# Side-chain changes in a minibinder against an ABM domain-containing protein

The target is an ABM domain-containing protein.

Target sequence: MSSSSSKVDYLCVHVNVTCKPGTEDAFKEASLANARESSKEAGIARFDVIQDLSDSCKFVLVEVYKNTDAPAAHKETAHYLTWRQTVADMMAVPRQASKYANIFPSTAQGWDYGKDDQLE

Starting binder: GKELEALREKYAKELKESEETKSLFIDAGDEDEFENFMDYAQESFEKAKTLEEVREAFERAKEILEEYDRAR

The predicted pose of the binder on its target:
Amino acid sequence: MSSSSSKVDYLCVHVNVTCKPGTEDAFKEASLANARESSKEAGIARFDVIQDLSDSCKFVLVEVYKNTDAPAAHKETAHYLTWRQTVADMMAVPRQASKYANIFPSTAQGWDYGKDDQLE
Amino acid sequence: GKELEALREKYAKELKESEETKSLFIDAGDEDEFENFMDYAQESFEKAKTLEEVREAFERAKEILEEYDRAR
């Protein structure tokens, strides 16, 4: 029962997005809706949405999966499929995923959201 | 109409089966990147309202493949 203090091997994915000019707010709203539900998935440690400070059309979805089956499970969810369809017309170029292994932090506690946080 | 839909399907197939797509994604084992590229291209074809717009979407998708090829 101390798995949160044990070393974990999480799959960290950066989804790099460039949306079309004028779609920034719509993309942000769709991605917030996806992130709120994705953060509840058992296979997801965290699901962050961040925007480039120099180019408002650029975003990164920081998707941290607890195992290698979790991305496939995520892609089957209603909230992912809704997001995929909603943002499809907003992409200025194809989105790209980069995959990483966590080095620091090394524990689930360092990655997982706090249970009392408001995820909005 | 029917002609517009036929051209969309033709170009989507040509992209999917192209030597560039095979080399860049399939041979490299980059299934997620293949899916992301095809999602973009197919959406571009679906949103095009004229034959010229479909041709432009096809040319843009080919330009993207050329950019990926130069970057590797």
């Amino acid at each position: 029962m101390s798995s949160s203090s044990s070393k974990v091997d999480y799959l960290c994915v950066h989804v790099n997005v460039t949306c079309k000019p004028g779609t920034e707010d719509a993309f942000k709203e769709a991605s917030l809706a996806n992130a709120r539900e994705s953060s509840k998935e058992a296979g997801i440690a965290r699901f962050d949405v961040i925007q480039d400070l120099s180019d408002s059309c650029k975003f990164v979805l920081v998707e941290v999966y607890k195992n290698t089956d979790a991305p496939a499970a995520h892609k089957e969810t209603a909230h992912y499929l809704t997001w995929r369809q909603t943002v499809a017309d907003m992409m200025a170029v194809p989105r790209q995923a980069s995959k990483y292994a966590n080095i620091f932090p090394s524990t689930a506690q360092g990655w997982d959201y706090g249970k009392d946080d408001q995820l909005e | 109409g029917k002609e517009l839909e036929a051209l969309r399907e033709k170009y989507a197939k040509e992209l999917k089966e192209s030597e560039e797509t095979k080399s860049l994604f399939i041979d490299a084992g980059d299934e997620d990147e293949f899916e992301n590229f095809m999602d973009y291209a197919q959406e571009s074809f679906e949103k095009a309202k004229t034959l010229e717009e479909v041709r432009e979407a096809f040319e843009r998708a080919k330009e993207i493949l050329e950019e990926y090829d130069r970057a590797r």

All structures and binding effects here are predictions from computed interfaces, not measurements.

## The face of helix 3

The first variant puts leucine in place of the binder's Asn36 and valine in place of Tyr40, and is predicted to perform far worse than the starting design, our baseline. Asn36 hydrogen-bonds to the backbone of target Arg95, while Tyr40 lies against the target loop from Met91 to Pro94. Without the amide and the ring, the binder finds no reliable placement, though either loss could be responsible.

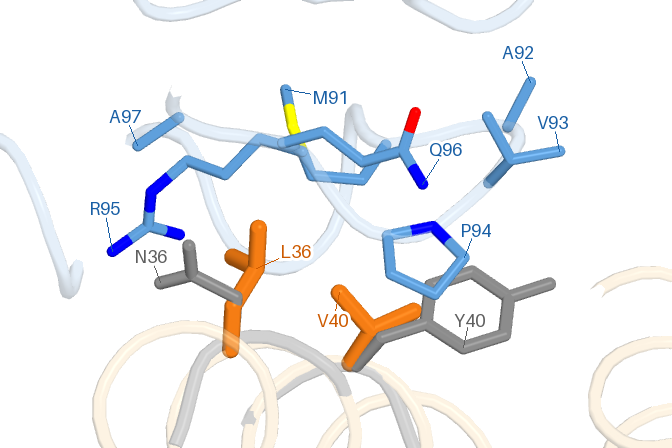
Leu36 and Val40 overlaid on the earlier pose near target Met91 to Ala97, with old side chains gray, new ones orange and target residues blue. Throughout, dashed lines are the polar contacts of just the one model drawn; the text follows the consensus of the predictions, so the two can differ.

Glutamine in place of Glu33, with tryptophan in place of Glu35, hurts predicted binding. Gln33 still rests on target Gln96 and bonds to the backbone of target Ala97, whereas Trp35 gives up a salt bridge to target Lys75. That is the visible loss, but the pair does not isolate it as the cause.

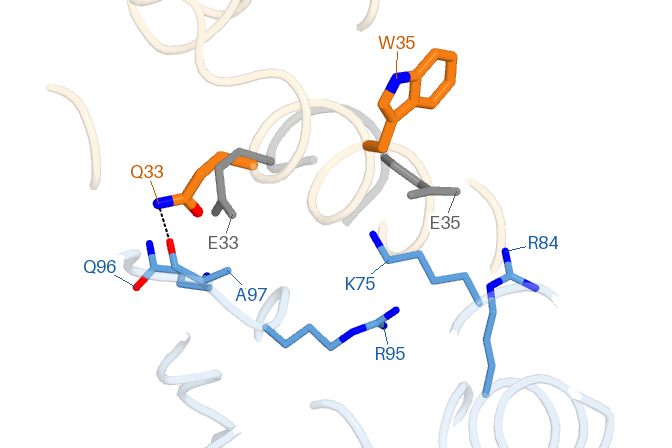
Gln33 and Trp35 with target Lys75, Gln96 and Ala97.

With leucine in place of Asp32 and lysine in place of Glu35, computed affinity falls far below the baseline. Both acids paired with target Lys75, and Asp32 also with target Lys99. No dependable pose emerges, plausibly because a hydrophobe and a positive charge suit this basic patch poorly.

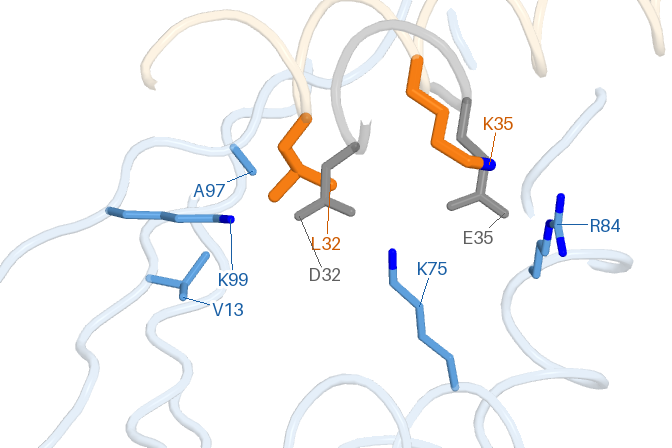
Leu32 and Lys35 overlaid on the earlier pose near target Lys75 and Lys99.

## The middle and C-terminal end of helix 3

The sequence with arginine in place of Glu46 is predicted to bind more tightly and becomes the baseline. Neither side chain holds a steady target contact, so direct interactions do not explain the gain. Less negative charge in the broad vicinity of target Asp89 may help.

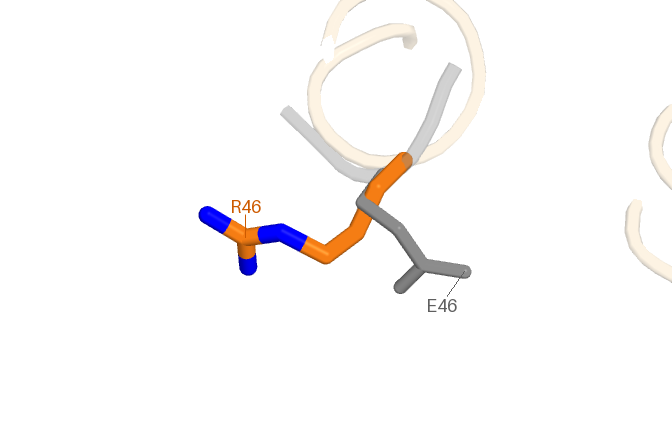
Arginine in place of Glu46, with no target residue near enough to draw.

Phenylalanine in place of Tyr40, together with glutamine in place of Lys47, has the predicted advantage over the baseline, and both are carried forward. Phe40 covers the same target loop without tyrosine's hydrogen bond to the Ala92 backbone, suggesting that the ring matters more than the hydroxyl. Gln47 trades a salt bridge with target Asp89 for a hydrogen bond to target Lys20. Either change could supply the gain.

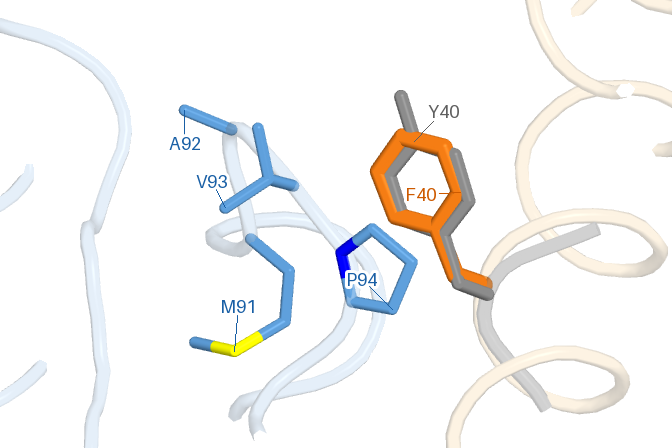
Phenylalanine in place of Tyr40 beside target Met91 to Pro94.

## The acidic side chains of helix 3

According to the model, glutamine in place of Glu35 leaves binding about the same, so the baseline stays. Glu35 here bridges to target Lys75 and Arg84, while the neutral amide only grazes Arg84. Those salt bridges apparently contribute little overall, as is common for exposed ion pairs.

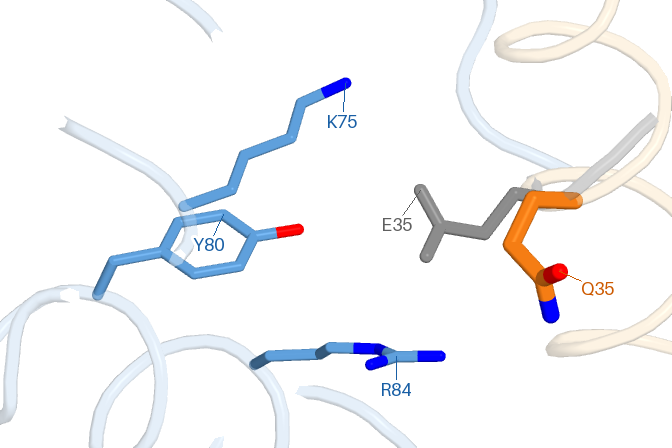
Glutamine in place of Glu35 near target Lys75, Tyr80 and Arg84.

The variant with glycine in place of Asp32 and aspartate in place of Glu43 is predicted to perform on a par with the baseline and is not kept. Gly32 loses the bridges to target Lys75 and Lys99. The shorter Asp43, however, escapes the like charge of target Asp89 and pairs with target Arg84, while binder Gln47 gains a bond to the backbone of target Ala88. Losses and gains may cancel.

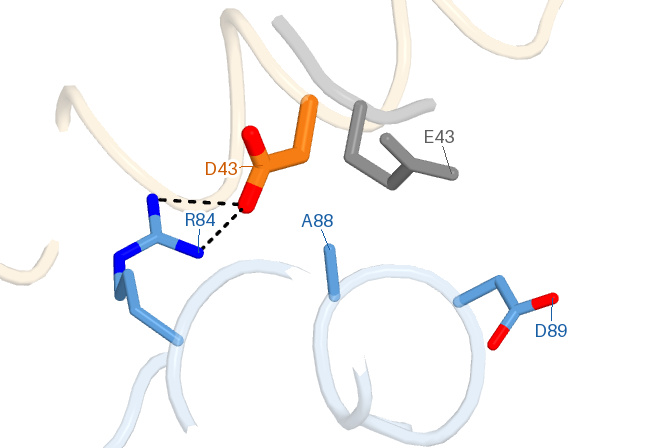
Aspartate in place of Glu43 near target Arg84, Ala88 and Asp89.

## The central contacts and helix 4

Leucine in place of both Phe40 and Tyr68 badly hurts predicted binding. Phe40 covered target Met91 to Pro94, and Tyr68, on helix 4, lay against target Gln96 and hydrogen-bonded to it. The model cannot place this variant with confidence. Leucine offers neither a flat ring nor a hydroxyl, but we cannot tell which site suffers more.

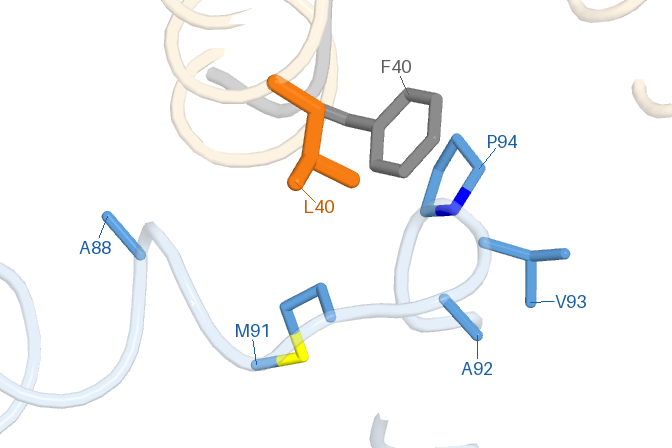
Leucine in place of Phe40 near target Ala88 and Met91 to Pro94.

Expected affinity drops sharply with tryptophan in place of Asp39 and histidine in place of Tyr68. Asp39 bridged target Arg84 and Arg95; tryptophan leans on target Arg84 and Ala88 but supplies no countercharge. His68 scarcely reaches target Gln96, and binder Glu35 loses its bridge to target Lys75. The new packing seems a poor substitute for these polar contacts.

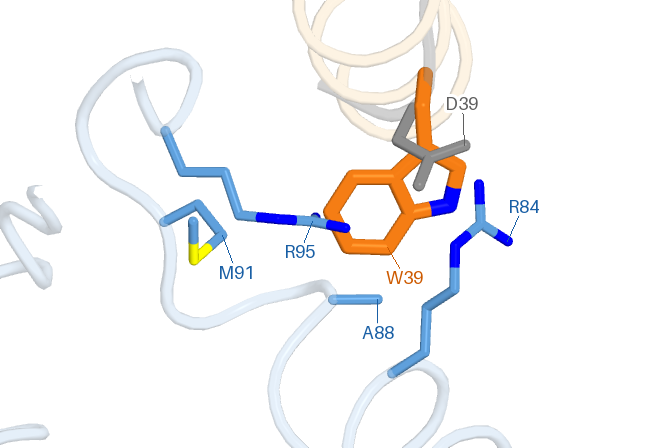
Tryptophan in place of Asp39 near target Arg84, Ala88 and Arg95.

The sequence with isoleucine in place of Asn36 is modelled as binding far more loosely. Isoleucine still touches target Arg95, but its side chain cannot hydrogen-bond to that residue's backbone. Binder Glu33 and Tyr68 also lose interactions with target Gln96, as does Glu35 with target Lys75. Since this change stands alone, it suggests that the amide holds the surrounding interface in register.

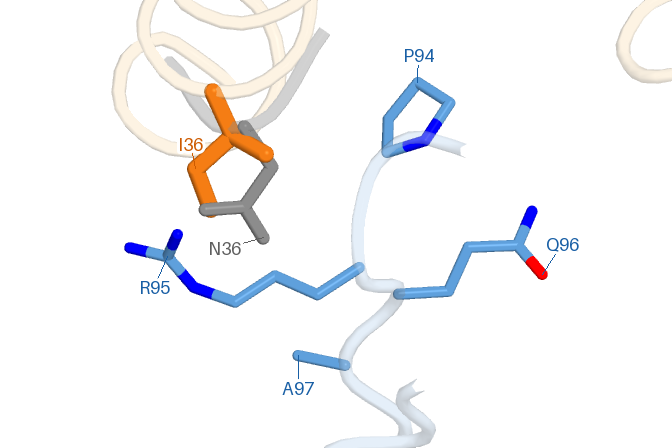
Isoleucine in place of Asn36 beside target Pro94 to Ala97.

## Position 43 and the flanks of the interface

Leucine in place of Glu20, with alanine in place of Glu43, comes out ahead in predicted binding and becomes the baseline. Position 20, on helix 2, has no stable target contact before or after. Ala43 stays against target Ala88 while removing an acid beside target Asp89, which now forms a salt bridge with binder Arg46 and a backbone hydrogen bond with binder Gln47. Binder Asp32 loses its bridge to target Lys99. Relief of repulsion is the likely explanation, although Leu20 may contribute.

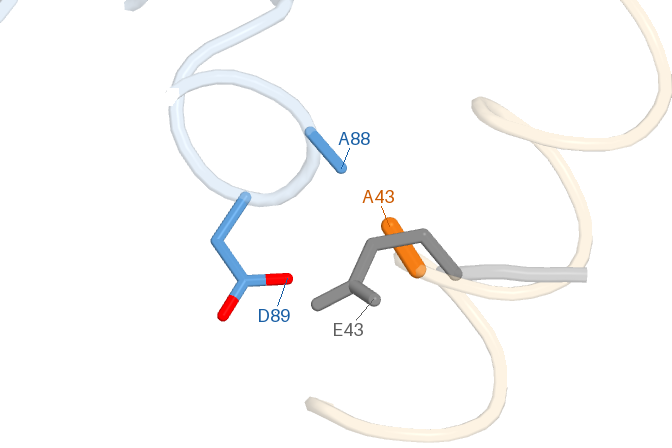
Alanine in place of Glu43 beside target Ala88 and Asp89.

In the model, tryptophan in place of Glu35, now on its own, leaves binding essentially unaffected and is not retained. The bridges to target Lys75 and Arg84 give way to a glancing contact with Arg84. As with glutamine, the acid looks dispensable in this background.

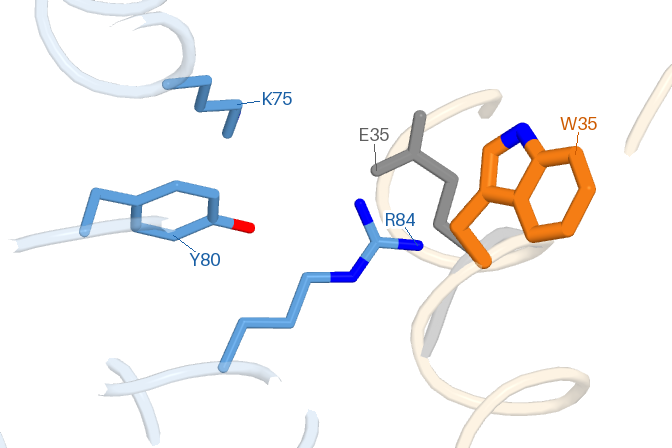
Tryptophan in place of Glu35 near target Lys75, Tyr80 and Arg84.

The form with isoleucine in place of Asp32 and valine in place of Ala43 is predicted to perform far worse than the baseline. Ile32 cannot pair with target Lys75. Val43 reaches target Asp89, which loses its bonds to binder Arg46 and Gln47, and binder Asp39 loses its bridge to target Arg95. Crowding by the branched valine may compound the lost charge.

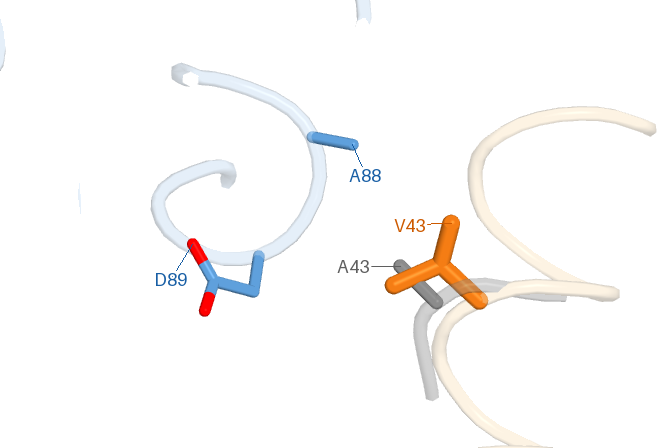
Valine in place of Ala43 beside target Ala88 and Asp89.

Glutamine in place of Asn36, with lysine in place of Ala43, greatly weakens computed binding. Gln36 keeps the backbone bond to target Arg95, but Lys43 only brushes target Asp89 despite their opposite charges. The binder shifts: its Ala28 backbone and Asp30 pick up target Lys99, while its Asp32, Glu33 and Asp39 lose polar bonds to target Lys75, Ala97 and Arg84, respectively. One or both longer side chains may push the helix out of register.

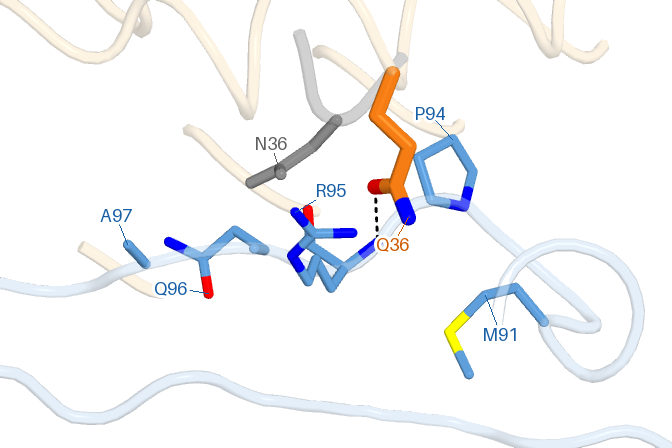
Glutamine in place of Asn36 near target Pro94, Arg95 and Gln96.

Predicted affinity decreases steeply with isoleucine in place of Phe40 and leucine in place of Ala43. The original residues sat against target Met91 to Pro94 and target Ala88, and the variant has no trustworthy pose to inspect. Losing the ring and adding bulk at 43 are both plausible causes.

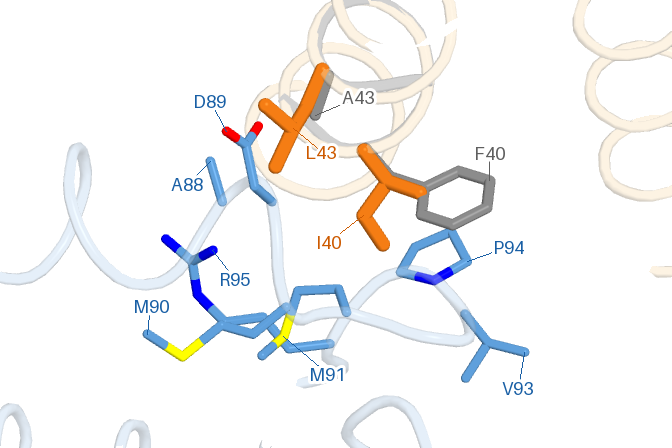
Ile40 and Leu43 overlaid on the earlier pose near target Ala88, Asp89, Met91 and Pro94.

The sequence with valine in place of Glu33 and tryptophan in place of Arg46 is expected to bind much more loosely. Val33 gives up the hydrogen bond to the backbone of target Ala97, and Trp46 the salt bridge to target Asp89. Neither finds a lasting contact in return, so both ends of the helix probably lose their grip.

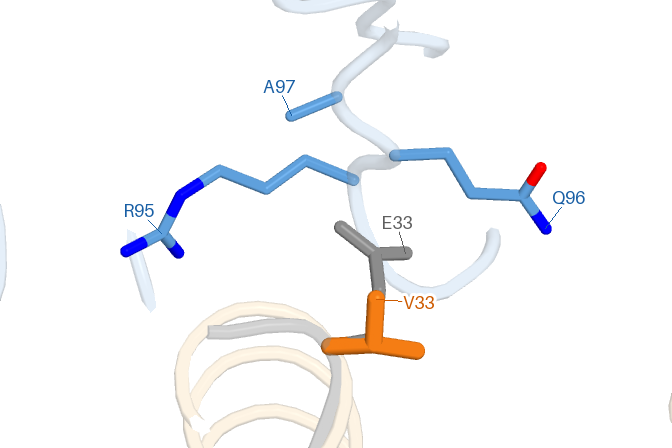
Valine in place of Glu33 near target Arg95, Gln96 and Ala97.

## The whole interface

The best design of the series carries Leu20, Phe40, Ala43, Arg46 and Gln47. Its predicted binding is far better than that of the start, and its interface is modelled with confidence.

Final binder: GKELEALREKYAKELKESELTKSLFIDAGDEDEFENFMDFAQASFRQAKTLEEVREAFERAKEILEEYDRAR

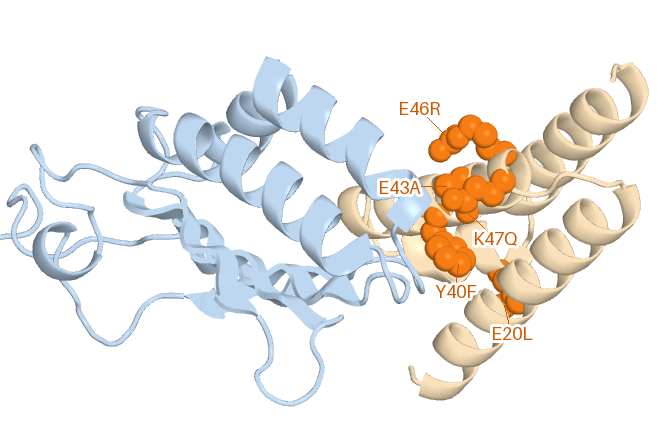
The final complex, with the target pale blue, the binder pale orange and side chains that differ from the start as orange spheres.

The predictions favor a binder whose helix 3 presents asparagine at 36 to the backbone of target Arg95 and an aromatic ring at 40 to target Met91 through Pro94. Asn36 has the cleanest support, from a change made alone. Aliphatic residues at 40 always fare badly, though always alongside another change. Helix 4 adds Arg60, Ile64 and Tyr68 against target Ala92, Pro94 and Gln96, respectively.

Around that core, the models favor complementary polar groups: Asp39 for target Arg84 and Arg95, Asp32 for target Lys75, and Glu33 for the backbone of target Ala97. Position 35 is more forgiving, accepting glutamine or tryptophan as single changes. Near target Asp89, the preferred arrangement is a small, neutral residue at 43, with arginine at 46 and glutamine at 47. Mostly on the evidence of paired changes, the predictions argue against acids close to target Asp89, bulk at 43, and hydrophobic replacements for the polar contacts at 32, 33, 36, 39 and 46.